Engineer: The target is an Rrf2 family transcriptional regulator from Chloroflexota, possibly just one domain of it.

Target sequence: MKLSTRSCYGTRALLELALHHGEEPVQLKDIARSQQIPLQYLAHIITPLISAGMVRSTRGAKGGVSLARNPEEIKLNEVVQILEGSIAPAECLNNSSVCDRSPSCVTRDIWSELQEAMEVVLASTTLQDLEERHKNKKDPQPAMYYI

Starting minibinder: GDEEIEAEYNKAIDVFAFVFEMENEIYDEMEEGDGDDEALRKLIKALRRGLEEAIEPLEKLLERTKNKEKKENAEFLLEEFKAMLKDLDELEES

Predicted complex (target, then binder):
């Protein structure tokens, strides 16, 4: 299992919004250009983030999108949950009936430990943390920060 | 079926991206001054048409879908499209 392009692009889009938090809303075309995300795909990513109340859409002359909550309140596990749902590395963690050996399977125990470790990293990382890491790198070309 | 609902949902999101870009272009054209009045009129007409064509499919999608996420997203899109149409009415009155 791996985090998908949706999570990668979604996190980039949210980082861009965090960098402009407290400023004018950001146009989708500017996010797409700045973060190198196809515009149509960005719309598919942004819509569920708006519906979940993480992003706000503003209409009019100075319209665009913005974070609906402070960057320090937005954790990456919430972002991944909205965009992907489960992060389980093996299906038997989501549905024990797919394998008769689940209760005694030592391999399943390893996958469970991996999932828990992933959850710890995601739940302890906020958009503010990503914003701080981005600023500390001071790299003109965005680098993907996965925790 | 479910495939048809998925297609309508994806089409509505594509319209959202189109509408968002067209609205920005309209305000950019107005702000730059001596904008071509015909160009502005064409942008408003295209935006209005896109919005009007998307509303009925969204309303049908809301009645048919059992997927909570798509229902919530469709509700947002429908509200936004109706609000944008109202904004256009006000813009054309000035």
């Amino acid at each position: 299992m791996k985090l998908s392009t949706r999570s990668c692009y979604g996190t980039r889009a949210l980082l861009e919004l965090a960098l402009h938090h407290g400023e004018e809303p950001v146009q989708l075309k500017d996010i797409a250009r700045s973060q190198q995300i196809p515009l149509q795909y960005l719309a598919h990513i942004i819509t569920p983030l708006i519906s979940a109340g993480m992003v706000r859409s503003t209409r009019g002359a100075k319209g665009g999108v913005s974070l609906a909550r402070n960057p320090e309140e937005i954790k990456l596990n919430e972002v991944v949950q909205i965009l992907e749902g489960s992060i389980a590395p093996a299906e038997c963690l989501n549905n024990s009936s797919v394998c008769d050996r689940s209760p005694s399977c030592v391999t399943r125990d390893i996958w469970s430990e991996l999932q828990e470790a992933m959850e710890v990293v995601l739940a302890s990382t906020t958009l503010q943390d990503l914003e701080e890491r981005h600023k500390n790198k001071k790299d003109p070309q965005p680098a993907m920060y996965y925790i | 079926g479910d495939e048809e609902i998925e297609a309508e949902y994806n089409k509505a999101i594509d319209v959202f991206a189109f509408v968002f870009e067209m609205e920005n272009e309209i305000y950019d054209e107005m702000e730059e001054g001596d904008g071509d009045d015909e160009a502005l009129r064409k942008l408003i007409k295209a935006l209005r048409r896109g919005l009007e064509e998307a509303i009925e499919p969204l309303e049908k999608l809301l009645e048919r879908t059992k997927n909570k996420e798509k229902k919530e997203n469709a509700e947002f899109l429908l509200e936004e499209f109706k609000a944008m149409l109202k904004d256009l009415d006000e813009l054309e009155e000035s």

Analyst: The structures and binding effects discussed here are predictions, and none has been measured.

Engineer: The first step is N73A+L77F, in the binder's third helix. What happens?

Analyst: The pair is predicted to destabilize the complex severely. In the starting design, our reference, N73 touches target T47 and P48 and hydrogen-bonds to S51, while L77 rests on T47. The variant has no reliable pose, so lost contacts or crowding by phenylalanine are only possible explanations.

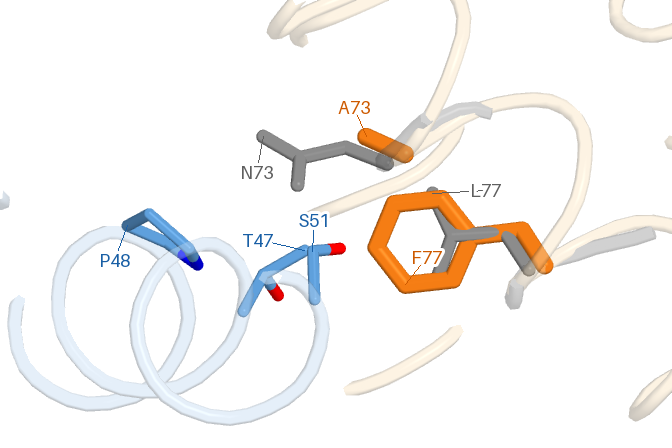
N73A+L77F overlaid on the earlier pose near target T47, P48 and S51, with old side chains gray, new ones orange and target residues blue. Only one of the repeated predictions is pictured each time, with dashes for its possible hydrogen bonds; the description keeps to bonds found in a majority of the models.

Engineer: What about I5V+E21Q, in the first helix?

Analyst: Predicted stability hardly moves. Position 5 makes no lasting target contact with either residue. E21 lies against target L39, which glutamine only brushes, so that contact seems to matter little.

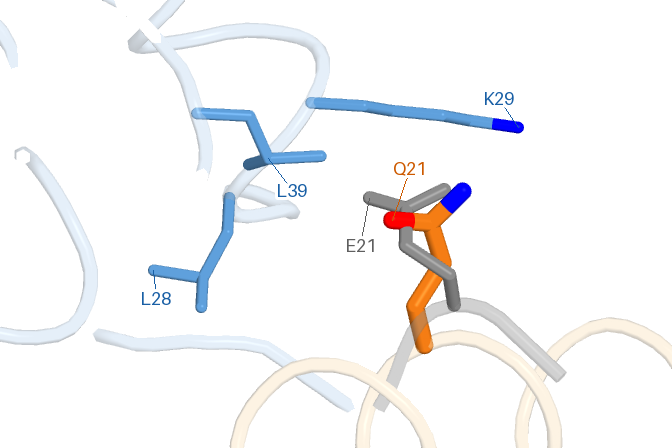
E21Q beside target L28, K29 and L39.

Engineer: And E21L+M84Q?

Analyst: Again the prediction is essentially unchanged. Leucine loses the contact with target L39, and glutamine only grazes target R59, where methionine was packed. The reference stays.

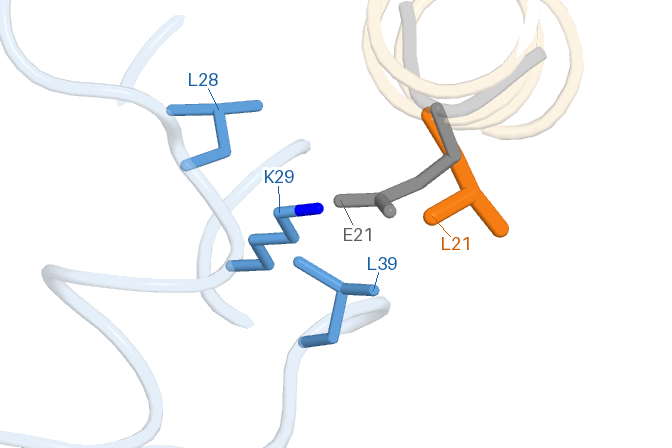
E21L near target L28, K29 and L39.

Engineer: How does L77Y+A83Q fare?

Analyst: It is predicted to destabilize the complex greatly, leaving no trustworthy pose. In the reference, L77 meets target T47 and A83 skims target R59. Both aromatics at 77 accompany a large setback, which suggests limited room, though neither is tested alone.

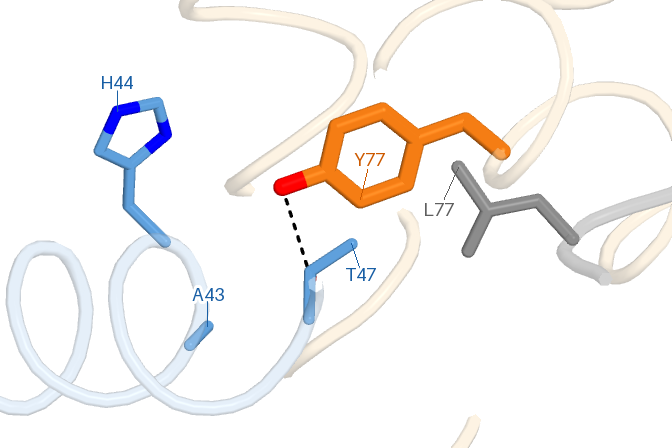
L77Y with target A43, H44 and T47.

Engineer: Next is N10D+M84R, in the first and third helices.

Analyst: These are predicted to stabilize the complex, and become the reference. Aspartate sits on target H44 as asparagine did. Arginine keeps methionine's packing on target R59, and its polar tip adds a hydrogen bond to S57, on a target strand. That may help, although the D14 hydrogen bond to target H44 and the E80 salt bridge to target R59 disappear.

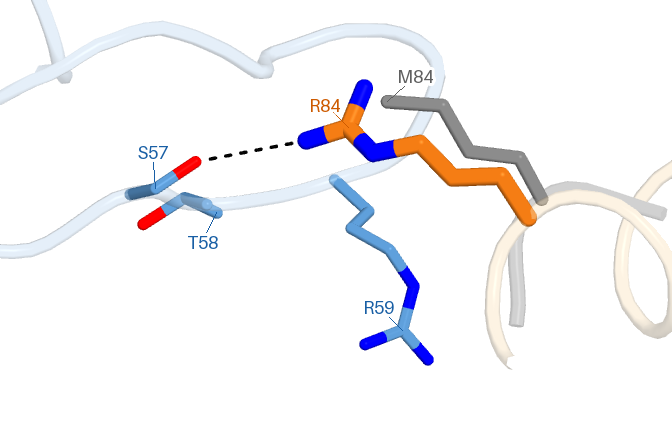
M84R alongside target S57, T58 and R59.

Engineer: From there, E21R+R84I?

Analyst: The prediction is a sharp destabilization, with no dependable pose. E21 had touched target L39, and R84 target S57 and R59. Isoleucine cannot make arginine's hydrogen bond, but methionine managed without it, so that alone is an incomplete explanation.

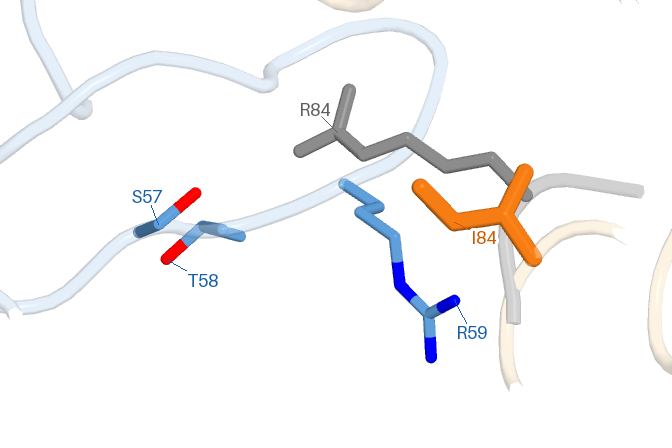
R84I by target S57, T58 and R59.

Engineer: What do I13V+F16W do in the first helix?

Analyst: They are predicted to stabilize the complex substantially, and both carry forward. Valine retains isoleucine's contacts with target A43 and H44. F16 packed on target I50, whereas tryptophan spans L28, A43, I46, I50 and V65. Its larger ring probably fills this hydrophobic patch better, though the substitutions share the result. Binder F18 also gains target L39 and Q40, while L77 leaves target T47.

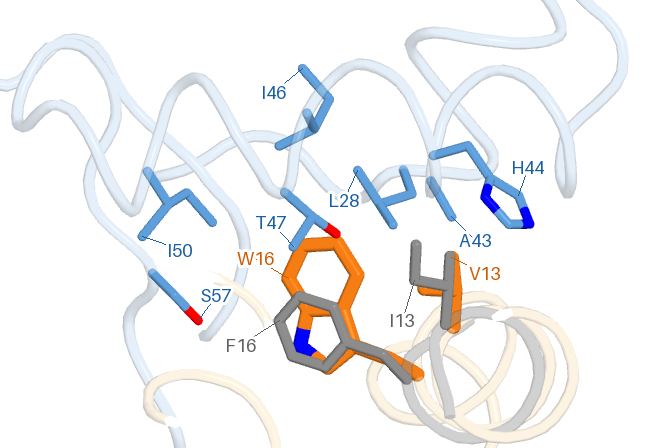
F16W and I13V among target L28, A43, H44, I46, T47, I50 and S57.

Engineer: And N24Y+R84D?

Analyst: This step is predicted to destabilize the complex, so the reference stands. N24 only grazed target Q27 and A61; tyrosine packs on Q27 and G63 and hydrogen-bonds to the G64 backbone. Aspartate swaps packing on target R59 for a salt bridge. However, binder W16 loses target I46 and V65 while gaining T47, and that shift may outweigh the new polar bonds.

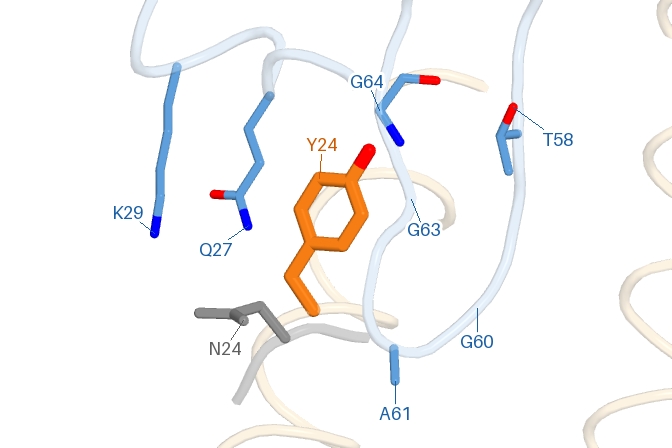
N24Y with target Q27, K29, T58, G60, A61, G63 and G64.

Engineer: What comes of D14L+E80F?

Analyst: A large predicted destabilization. Leucine settles against target Q40, which aspartate only brushed, but phenylalanine cannot replace E80's hydrogen bond to target S57. Binder E23 also loses its bond to the target G60 backbone. Giving up these polar links may be the cost.

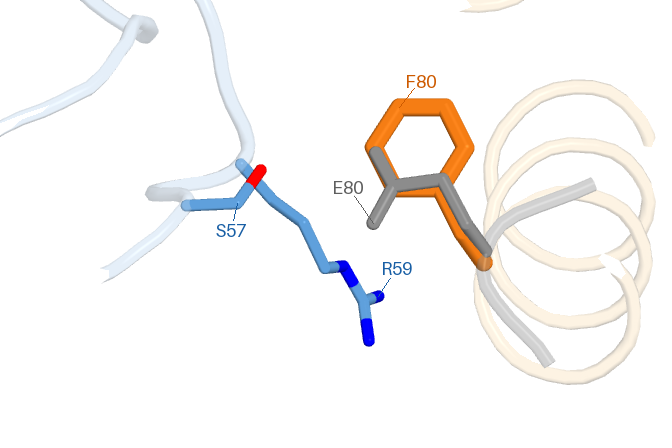
E80F near target S57 and R59.

Engineer: Now the neighbours W16L+A17M.

Analyst: Together they are predicted to weaken the complex drastically. Leucine barely reaches target T47, abandoning tryptophan's whole hydrophobic patch. Methionine packs on target L39 and Q40, where alanine had only glancing contact nearby, but apparently cannot compensate. This supports a central role for W16.

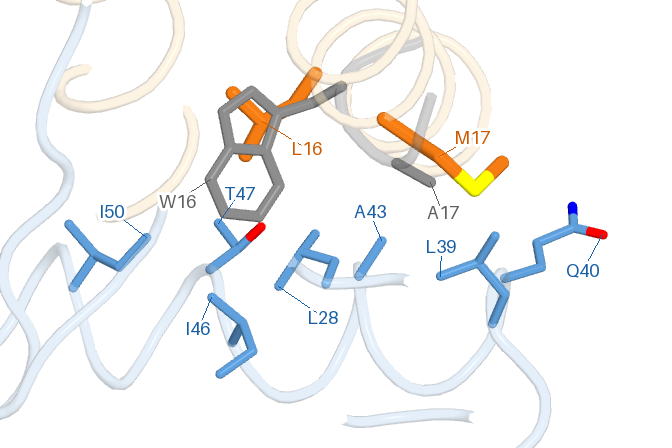
W16L and A17M amid target L28, L39, Q40, A43, I46, T47 and I50.

Engineer: How about F18W+F76Y, in the first and third helices?

Analyst: Destabilization is the predicted result. Tryptophan loses F18's contacts with target L39 and Q40. F76 covered target T47, I50 and S57, but tyrosine keeps only I50, perhaps because its hydroxyl fits poorly. Binder W16 also slips off target V65.

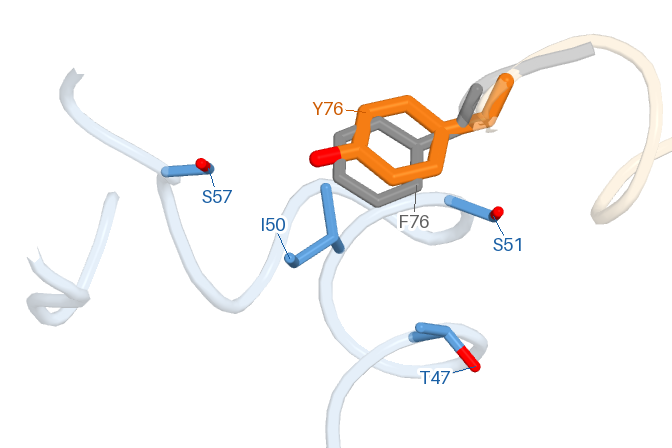
F76Y beside target T47, I50, S51 and S57.

Engineer: And E21F+A83R?

Analyst: The complex is predicted to be far less stable, and no convincing pose emerges. In the reference, E21 leans on target K29 and A83 on target R59. Arginine there could crowd or repel R59. The earlier setback with glutamine at 83 fits crowding, but both came with another substitution.

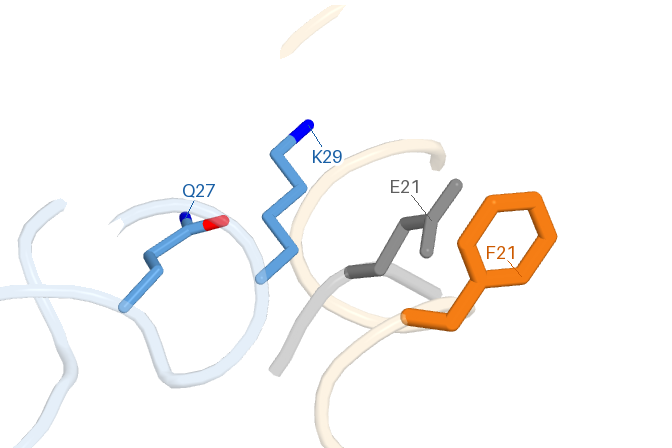
E21F overlaid on the earlier pose near target Q27 and K29.

Engineer: What does Y27H+E72A change?

Analyst: It leaves predicted stability about level, and is not adopted. Y27 lies on the target loop at G60 and A61; histidine keeps A61 and hydrogen-bonds to its backbone, possibly an even trade. Both residues at 72 merely skim target S51.

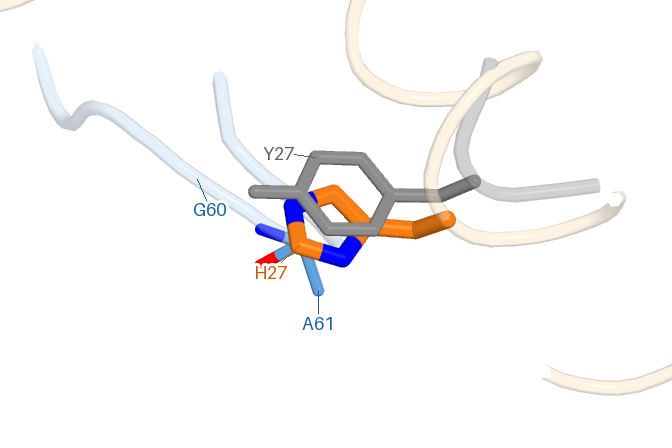
Y27H at target G60 and A61.

Engineer: Then E63K+N73V, in the second and third helices?

Analyst: This pair is predicted to stabilize the complex and becomes the reference. Position 63 has no persistent target contact before or after. Valine gives up the hydrogen bond to target S51 but stays on T47 and P48, whose methyl group and ring plausibly suit a nonpolar partner. Binder W16, E69 and E80 gain packing on target T47, P48 and R59, respectively.

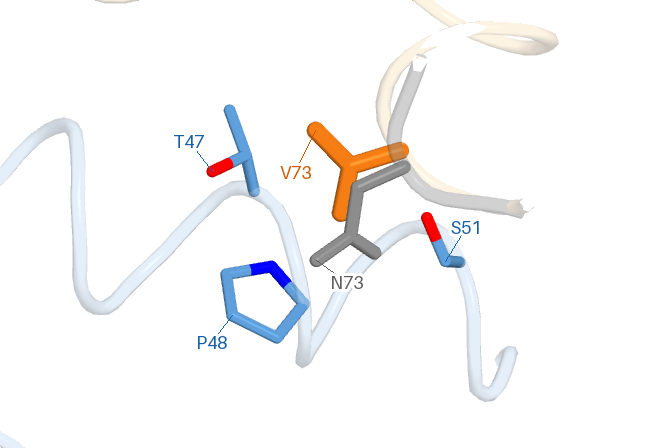
N73V against target T47, P48 and S51.

Engineer: What about F18T+E69Q?

Analyst: The predictions show stabilization, so both are kept. Threonine gives up F18's contact with target L39 and just brushes Q40. Glutamine stays on target P48, exchanging a salt bridge with target R6 for a hydrogen bond to the I82 backbone. Its amide can donate that bond, unlike a carboxylate, but the contacts don't settle which substitution helps.

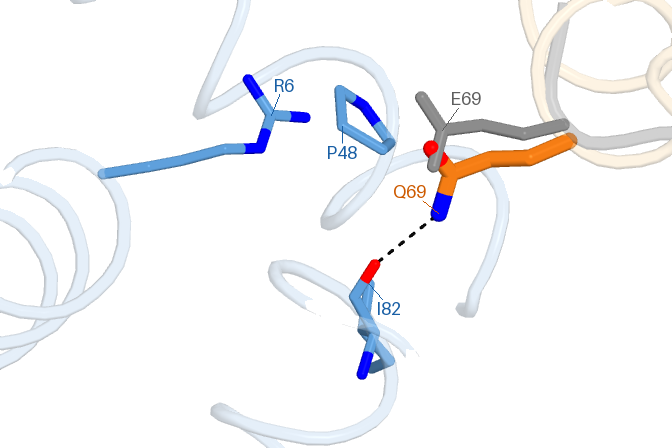
E69Q with target R6, P48 and I82.

Engineer: And Y9N+E72Y, in the first and third helices?

Analyst: They are predicted to destabilize the complex. Asparagine loses Y9's faint contacts with target H44 and T47, and tyrosine at 72 only grazes target S51, as glutamate did. Such small differences don't explain the outcome.

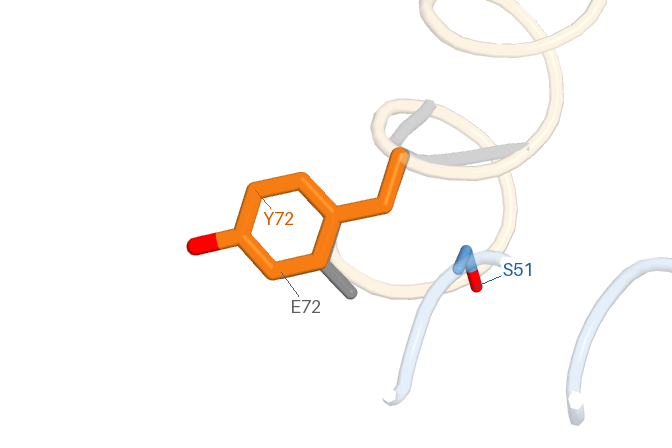
E72Y near target S51.

Engineer: Which design comes out best overall?

Analyst: The one carrying N10D+I13V+F16W+F18T+E63K+E69Q+N73V+M84R. It is predicted to form a much more stable complex than the start, with a confidently modelled interface.

Final sequence: GDEEIEAEYDKAVDVWATVFEMENEIYDEMEEGDGDDEALRKLIKALRRGLEEAIEPLEKLLKRTKNKQKKEVAEFLLEEFKARLKDLDELEES

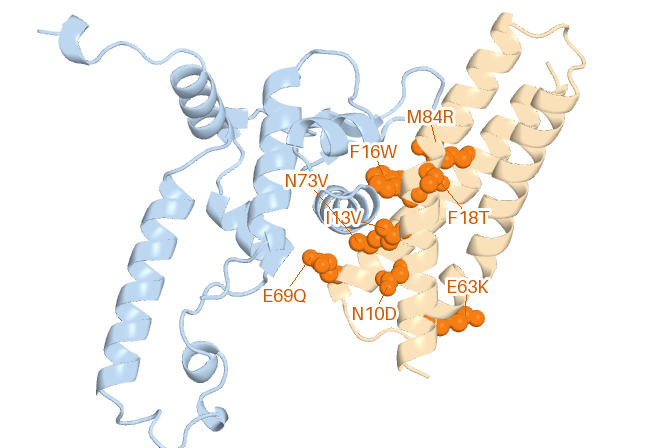
The final complex, with the target pale blue, the binder pale orange and side chains that differ from the start as orange spheres.

Engineer: So what does this target want from a binder?

Analyst: The predictions favor tryptophan at binder position 16, spanning target L28, A43, I46, T47, I50 and V65. Around it sit nonpolar binder residues: V13 on target A43 and H44, F20 on L28 and G64, V73 on T47 and P48, and F76 on I50 and S57.

The edges appear to suit polar groups. Binder E23, N24 and Q69 hydrogen-bond to the target's G60 backbone, Q27 and I82 backbone, respectively, and either tyrosine or histidine serves at binder position 27. Target R59 is surrounded by binder E80, A83 and R84, with D87 supplying a salt bridge.

Since substitutions came in pairs, the cautions are tentative. The predictions favor avoiding a smaller residue at binder position 16, aromatics at 77 or 80, tyrosine at 76 and long side chains at 83, along with any new contact that pulls W16 off its hydrophobic patch.